Designing a minibinder against a D-2-hydroxyacid dehydrogenase

The target is a D-isomer specific 2-hydroxyacid dehydrogenase catalytic domain-containing protein from Streptomycetaceae.

Target sequence: MEILAYGVQADERPLLAAAFEGRHALRALDVFLNHDTAPLAVGHPVVSSSVNDVLDAETLGVLATGGTKLIAQRSTGFNNIDLDAAAELGLTVARVSYYSPYAVA

Starting binder: HHEEEEEEEEEEEEEEGEEELEYRRRRLLRMFRALAYGISRYMQKMKKGDGKKLPRIIIFVVNEENGSIRVYEFPNAEELNQ

The predicted pose of the binder on its target:
Amino acid sequence: MEILAYGVQADERPLLAAAFEGRHALRALDVFLNHDTAPLAVGHPVVSSSVNDVLDAETLGVLATGGTKLIAQRSTGFNNIDLDAAAELGLTVARVSYYSPYAVA
Amino acid sequence: HHEEEEEEEEEEEEEEGEEELEYRRRRLLRMFRALAYGISRYMQKMKKGDGKKLPRIIIFVVNEENGSIRVYEFPNAEELNQ
Repeated sequence: MEILAYGVQADERPLLAAAFEGRHALRALDVFLNHDTAPLAVGHPVVSSSVNDVLDAETLGVLATGGTKLIAQRSTGFNNIDLDAAAELGLTVARVSYYSPYAVA
Repeated sequence: HHEEEEEEEEEEEEEEGEEELEYRRRRLLRMFRALAYGISRYMQKMKKGDGKKLPRIIIFVVNEENGSIRVYEFPNAEELNQ
């Protein structure tokens, strides 16, 4: 199954490729996710996004209609995602948090 | 003596900048690995079809010291509040 990743910038692309190597087929797009680009996700149950992507109710609706099940965001913040709309559409949203046992200077 | 202090501060600032860049890259790679792991876990749950309810929210907590991952899954906010 191929993961579609939106908004993949040049500096993060090699890191993303390395992390997914041997685990998932990855299609990385440098175009950002929004209402106009969400149709590219048809046939991809897993879509990966980041903070500059627009995951408002309209965009999420297009994703859900296209068969998206999971949104895997590549950031600790996800204020760009309308979580209420995602829940209403039956989408799963995955985010990341960090834990440090001591302060990292 | 003051000249030595200024040189040390300049060196520390330069070294801190490089460490900060490496730190950001390490955090990013660990985030991506956590997502790759979590996607694998999610797909296994879909494929098994074992009747387990798929979550609405998944949080991957990454230990910054060693990169280990803890996974927290929630069915939805309404069920958690009942």

All structures and effects on binding described here are computed predictions, not measurements.

Q: What does I59T+V61K+V62I do in the binder's first strand?

A: Predicted affinity rises, and this variant becomes the baseline. Ile62 keeps valine's backbone hydrogen bonds to target Ser97 and Tyr99 and its packing on Tyr98, and also reaches Val96. Lys61 lies against target Tyr99, which valine only grazed, while Thr59 still meets Arg95. Fuller packing may explain the gain, though no mutation can claim it alone.

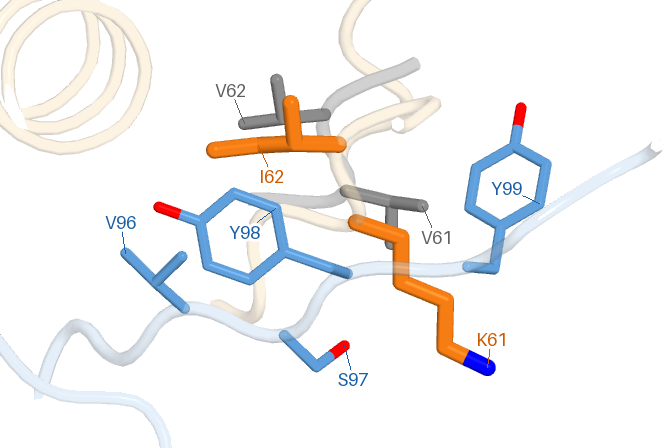
V62I and V61K beside target Val96, Ser97, Tyr98 and Tyr99, with old side chains gray, new ones orange and target residues blue. In every panel, a dashed line is a polar contact in that particular model; some don't hold up in repeat predictions, and the text doesn't count them.

Q: How does M31Y+L35G fare in the binder's first helix?

A: It is predicted to bind far more weakly. Tyr31 gains a hydrogen bond to target Thr76 but gives up methionine's contacts with Arg74 and Ser75. Gly35 has no side chain to replace leucine against target Arg74 and Val96, and glycine also tends to destabilize helices.

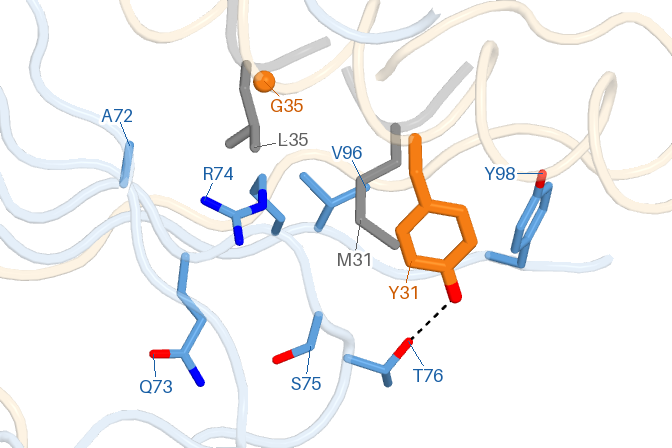
M31Y and L35G near target Arg74, Ser75, Thr76 and Val96.

Q: What about M31R+R56K, in the first helix and first strand?

A: The calculation disfavors it. Arg31 hydrogen-bonds to target Thr76 and the backbone of Arg74 and Val96, but loses Ser75. Lys56 drops arginine's packing and hydrogen bond with target Gly90. That loss, or the cost of placing a charge beside target Arg74, may outweigh the new bonds.

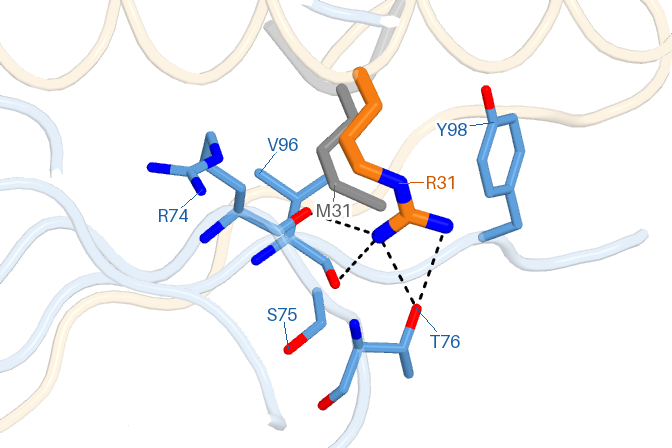
M31R among target Arg74, Ser75, Thr76, Val96 and Tyr98.

Q: What follows from N63Y+E65Q+R70K, around the turn between the binder's strands?

A: Predicted affinity falls. Tyr63 keeps asparagine's contact with target Tyr99 but not with Pro101, and Gln65 lets go of Pro101 too. Lys70 loses arginine's hydrogen bond and packing with target Tyr99. This end of the interface appears to loosen.

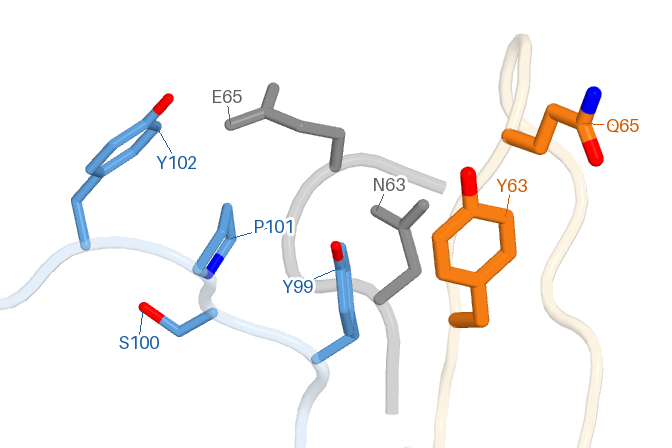
N63Y and E65Q near target Tyr99 and Pro101.

Q: How does the first strand respond to I57F+I58T?

A: The pair is predicted to be harmful. Phe57 settles on target Leu83 and Val93, which isoleucine only brushed. Thr58, smaller and more polar than isoleucine, retains the backbone bonds to target Val93 and Arg95 but no longer packs on Thr92, a loss the new ring may not repay.

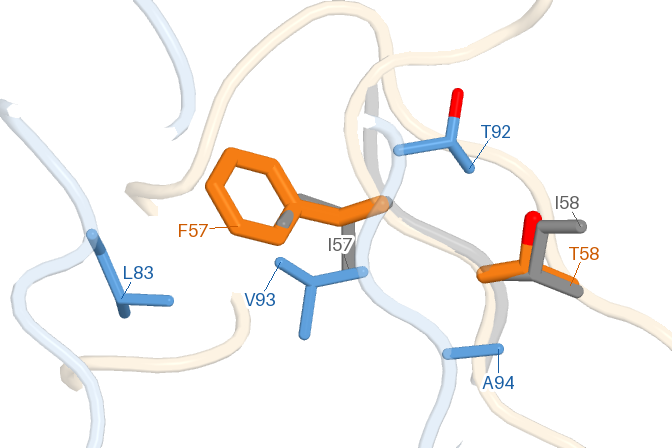
I58T and I57F with target Leu83, Thr92, Val93 and Ala94.

Q: And Y37T+I58V, in the first helix and first strand?

A: This variant is predicted to bind more weakly. Thr37 forms a hydrogen bond to target Arg23, which tyrosine scarcely reached. Val58 is nonpolar, yet like threonine it loses target Thr92. Isoleucine's extra length may therefore matter, although both replacements come with another mutation.

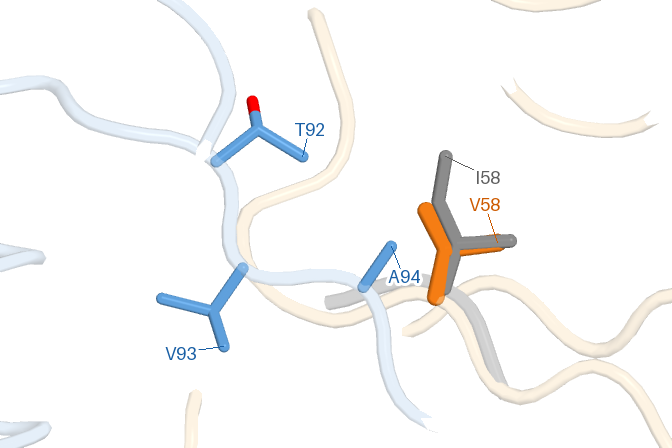
I58V beside target Thr92, Val93 and Ala94.

Q: What happens with M31E+F60Y+L80V, spread over both helices and the first strand?

A: It is disfavored by the calculation. Glu31 hydrogen-bonds to target Tyr98 but abandons Arg74 and Ser75, despite a charge that might attract arginine. Tyr60 adds packing on target Ala94, while the shorter Val80 loses leucine's hold on Phe78 and Leu83. Lost packing at either site could be responsible.

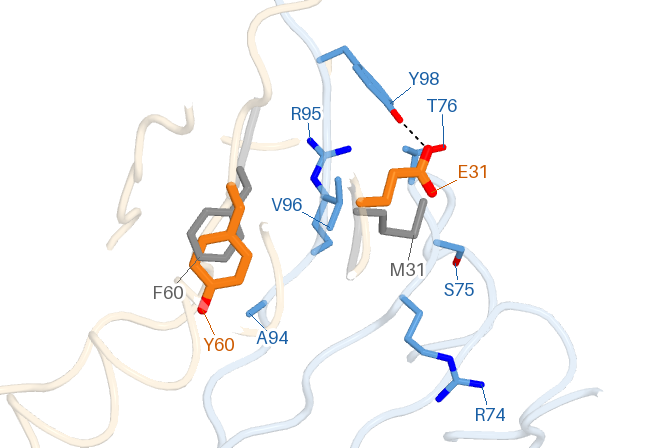
M31E and F60Y near target Arg74, Ser75, Ala94 and Tyr98.

Q: What comes of Y42F in the first helix together with T59I+K61S in the first strand?

A: Predicted affinity is about unchanged, and the baseline stays. Phe42 lacks the hydroxyl that bonds to the backbone of target Lys69, but its ring still rests on Lys69, Leu70 and Thr92. Ile59 meets target Arg95 as threonine does, and Ser61 largely withdraws from Tyr99. The hydroxyl and the lysine both look dispensable, unless effects cancel.

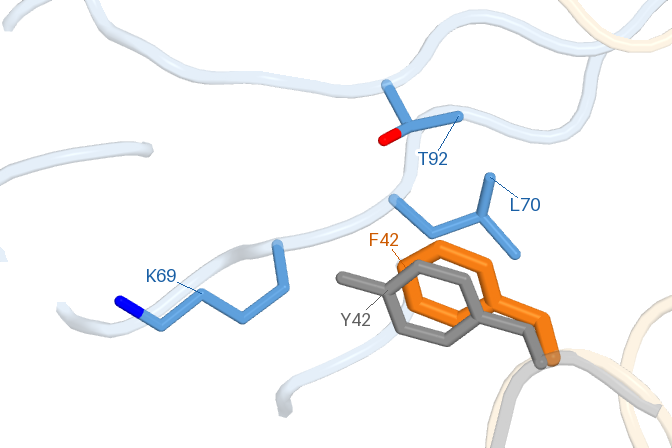
Y42F against target Lys69, Leu70 and Thr92.

Q: What does M31R+A36S do within the first helix?

A: Predicted affinity drops. Ser36 keeps alanine's contacts with target Phe20 and His24 and adds a hydrogen bond to the backbone of Ala19. Arg31 again makes its hydrogen bonds, but loses packing on target Arg74 and Ser75. Every replacement of Met31 loses Ser75, which suggests that methionine's flexible, uncharged chain fits better, though none is tested alone.

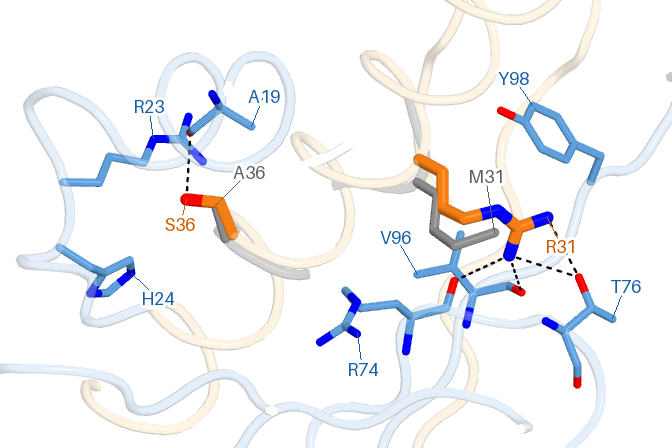
M31R and A36S near target Ala19, His24, Arg74, Thr76 and Val96.

Q: How about F60T+E64R, in the first strand and the loop after it?

A: This variant is predicted to bind more tightly and becomes the baseline. The local contacts do not explain why: Thr60 keeps the backbone bonds to target Arg95 and Ser97, and Arg64 lies on Tyr98 and Tyr99 as glutamate did. Elsewhere, binder Leu29, Ala34 and Leu35 gain target Ala19, Val96 and Ala94, respectively, while binder Arg27 leaves Tyr98. Perhaps the smaller, strand-friendly threonine lets the helix settle differently, but the two mutations cannot be separated.

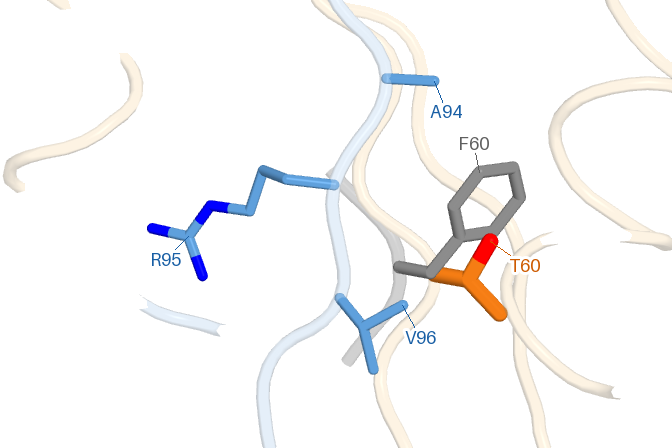
F60T beside target Ala94, Arg95 and Val96.

Q: What is the effect of Y42P+M43V, late in the first helix?

A: The pair is predicted to be very harmful. Tyrosine's contacts with target Lys69, Leu70 and Thr92 vanish, as do methionine's with Met1, Ile3 and His24. Neither new residue makes a lasting contact, and proline, lacking a backbone NH, probably disrupts the helix too.

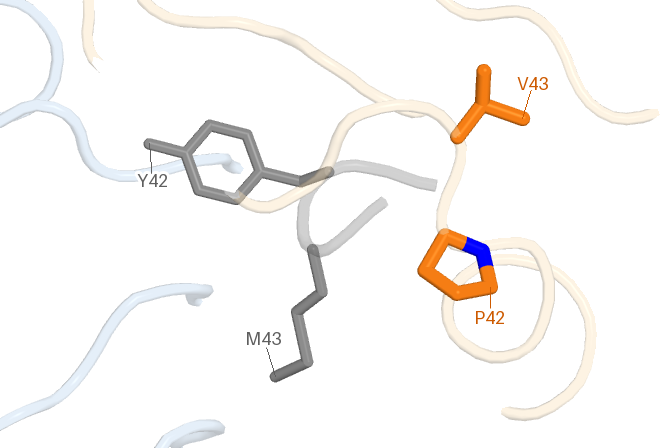
M43V and Y42P, with the old binder overlaid on the new pose and no target residue near enough to draw.

Q: And M43L in the first helix, with F74Y+N76S in the second strand and following loop?

A: These are predicted to be harmless but no improvement, so the baseline holds. Leu43 keeps target Met1 while giving up Ile3 and His24, suggesting some latitude here. Binder positions 74 and 76 have no stable contact with the target before or after.

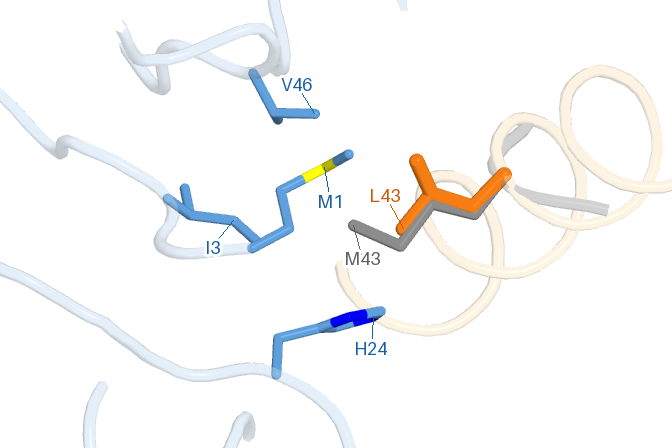
M43L near target Met1, Ile3, His24 and Val46.

Q: Where does I57V+R64S, in the first strand and its following loop, lead?

A: Predicted affinity falls. Binder position 57 is at the margin of the interface with either residue. Ser64 keeps the backbone bond to target Tyr99 and adds a side-chain bond to that backbone, but is too short for arginine's packing on Tyr98 and Tyr99, the likelier cause.

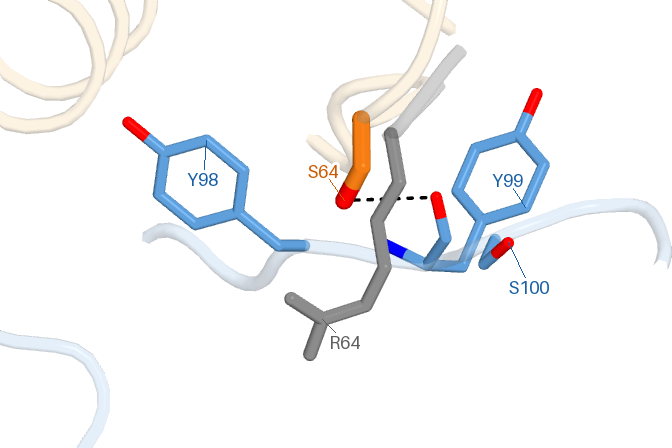
R64S beside target Tyr98, Tyr99 and Ser100.

Q: What does T60V+R64W do along the same stretch?

A: The calculation disfavors it. Val60 preserves threonine's backbone bonds to target Arg95 and Ser97. Trp64 packs on target Tyr98 and Ser100 but no longer on Tyr99, so bulk alone may not substitute for a long polar chain.

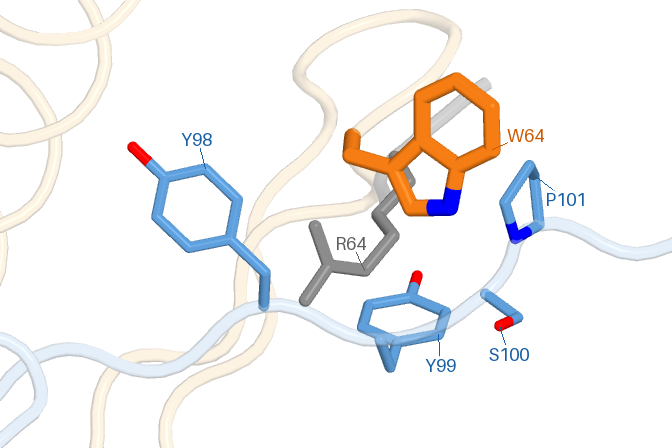
R64W near target Tyr98, Tyr99, Ser100 and Pro101.

Q: How does L29F+R64M, in the first helix and the loop between strands, compare?

A: It is predicted to bind more weakly. Phe29 stays on target Ala19 but trades Leu15 for Ala18, a smaller nonpolar partner. Met64 keeps target Tyr98 but, like serine and tryptophan, loses packing on Tyr99. Either change could account for the decline.

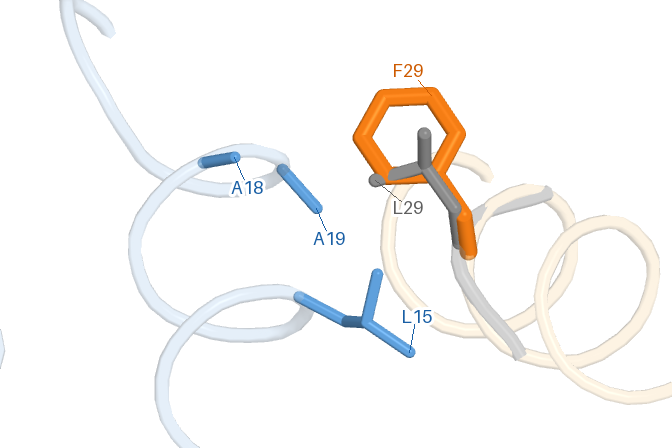
L29F against target Leu15, Ala18 and Ala19.

Q: What results from I39N+I62F, in the first helix and first strand?

A: Predicted affinity falls steeply. Ile39 fills a largely nonpolar pocket of target Ile3, Phe20, His24, Leu70 and Ala72, whereas polar Asn39 retains only Leu70. Phe62 keeps its backbone bonds but shifts from target Val96 to Ser97. The vacated pocket is the more plausible cause, though it is not isolated.

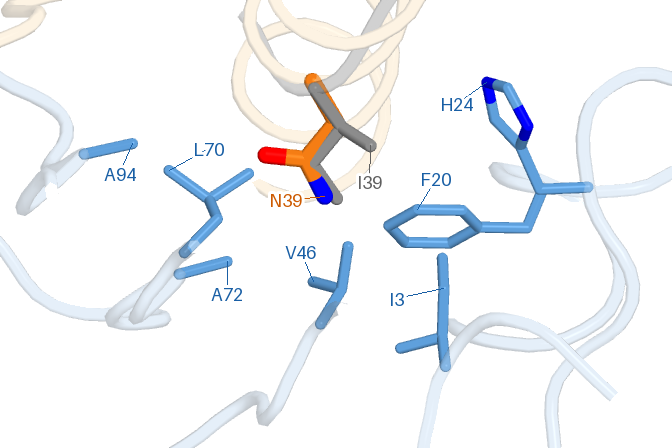
I39N among target Ile3, Phe20, His24, Leu70 and Ala72.

The best design overall carries I59T+F60T+V61K+V62I+E64R. It has a confidently modelled interface and is predicted to bind far more tightly than the starting binder.

Final binder: HHEEEEEEEEEEEEEEGEEELEYRRRRLLRMFRALAYGISRYMQKMKKGDGKKLPRIITTKINRENGSIRVYEFPNAEELNQ

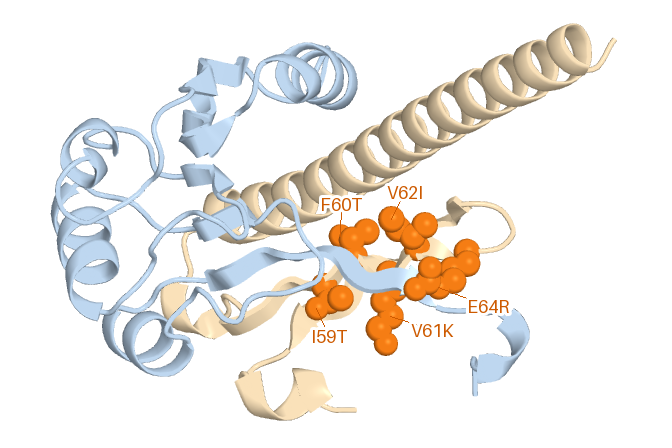
The final complex, with the target pale blue, the binder pale orange and side chains that differ from the start as orange spheres.

So what does this target want? The predictions favor a helix with a nonpolar face, beside a strand that pairs through its backbone with the target from Val93 to Tyr99. On the binder's helix, they favor Leu29 against target Leu15 and Ala19, flexible Met31 and aliphatic Leu35 against Arg74 and Val96, and Ile39 in the pocket by Phe20. Binder position 42 suits an aromatic ring, tyrosine or phenylalanine, and position 43 methionine or leucine.

Along the binder's strand, the calculations favor Arg56 near target Gly90, Ile58 reaching Thr92, and Ile62 on Val96 and Tyr98. They also favor Thr60 paired with Arg64, which lies across target Tyr98 and Tyr99, and keeping binder Asn63, Glu65 and Arg70 around Tyr99 and Pro101. Binder positions 59 and 61 appear more forgiving.

Most of these preferences are inferred from combined mutations. With that caution, the predictions argue against glycine or proline in the contact helix, a polar residue at binder position 39, shortening Ile58, and trading close packing for an extra hydrogen bond.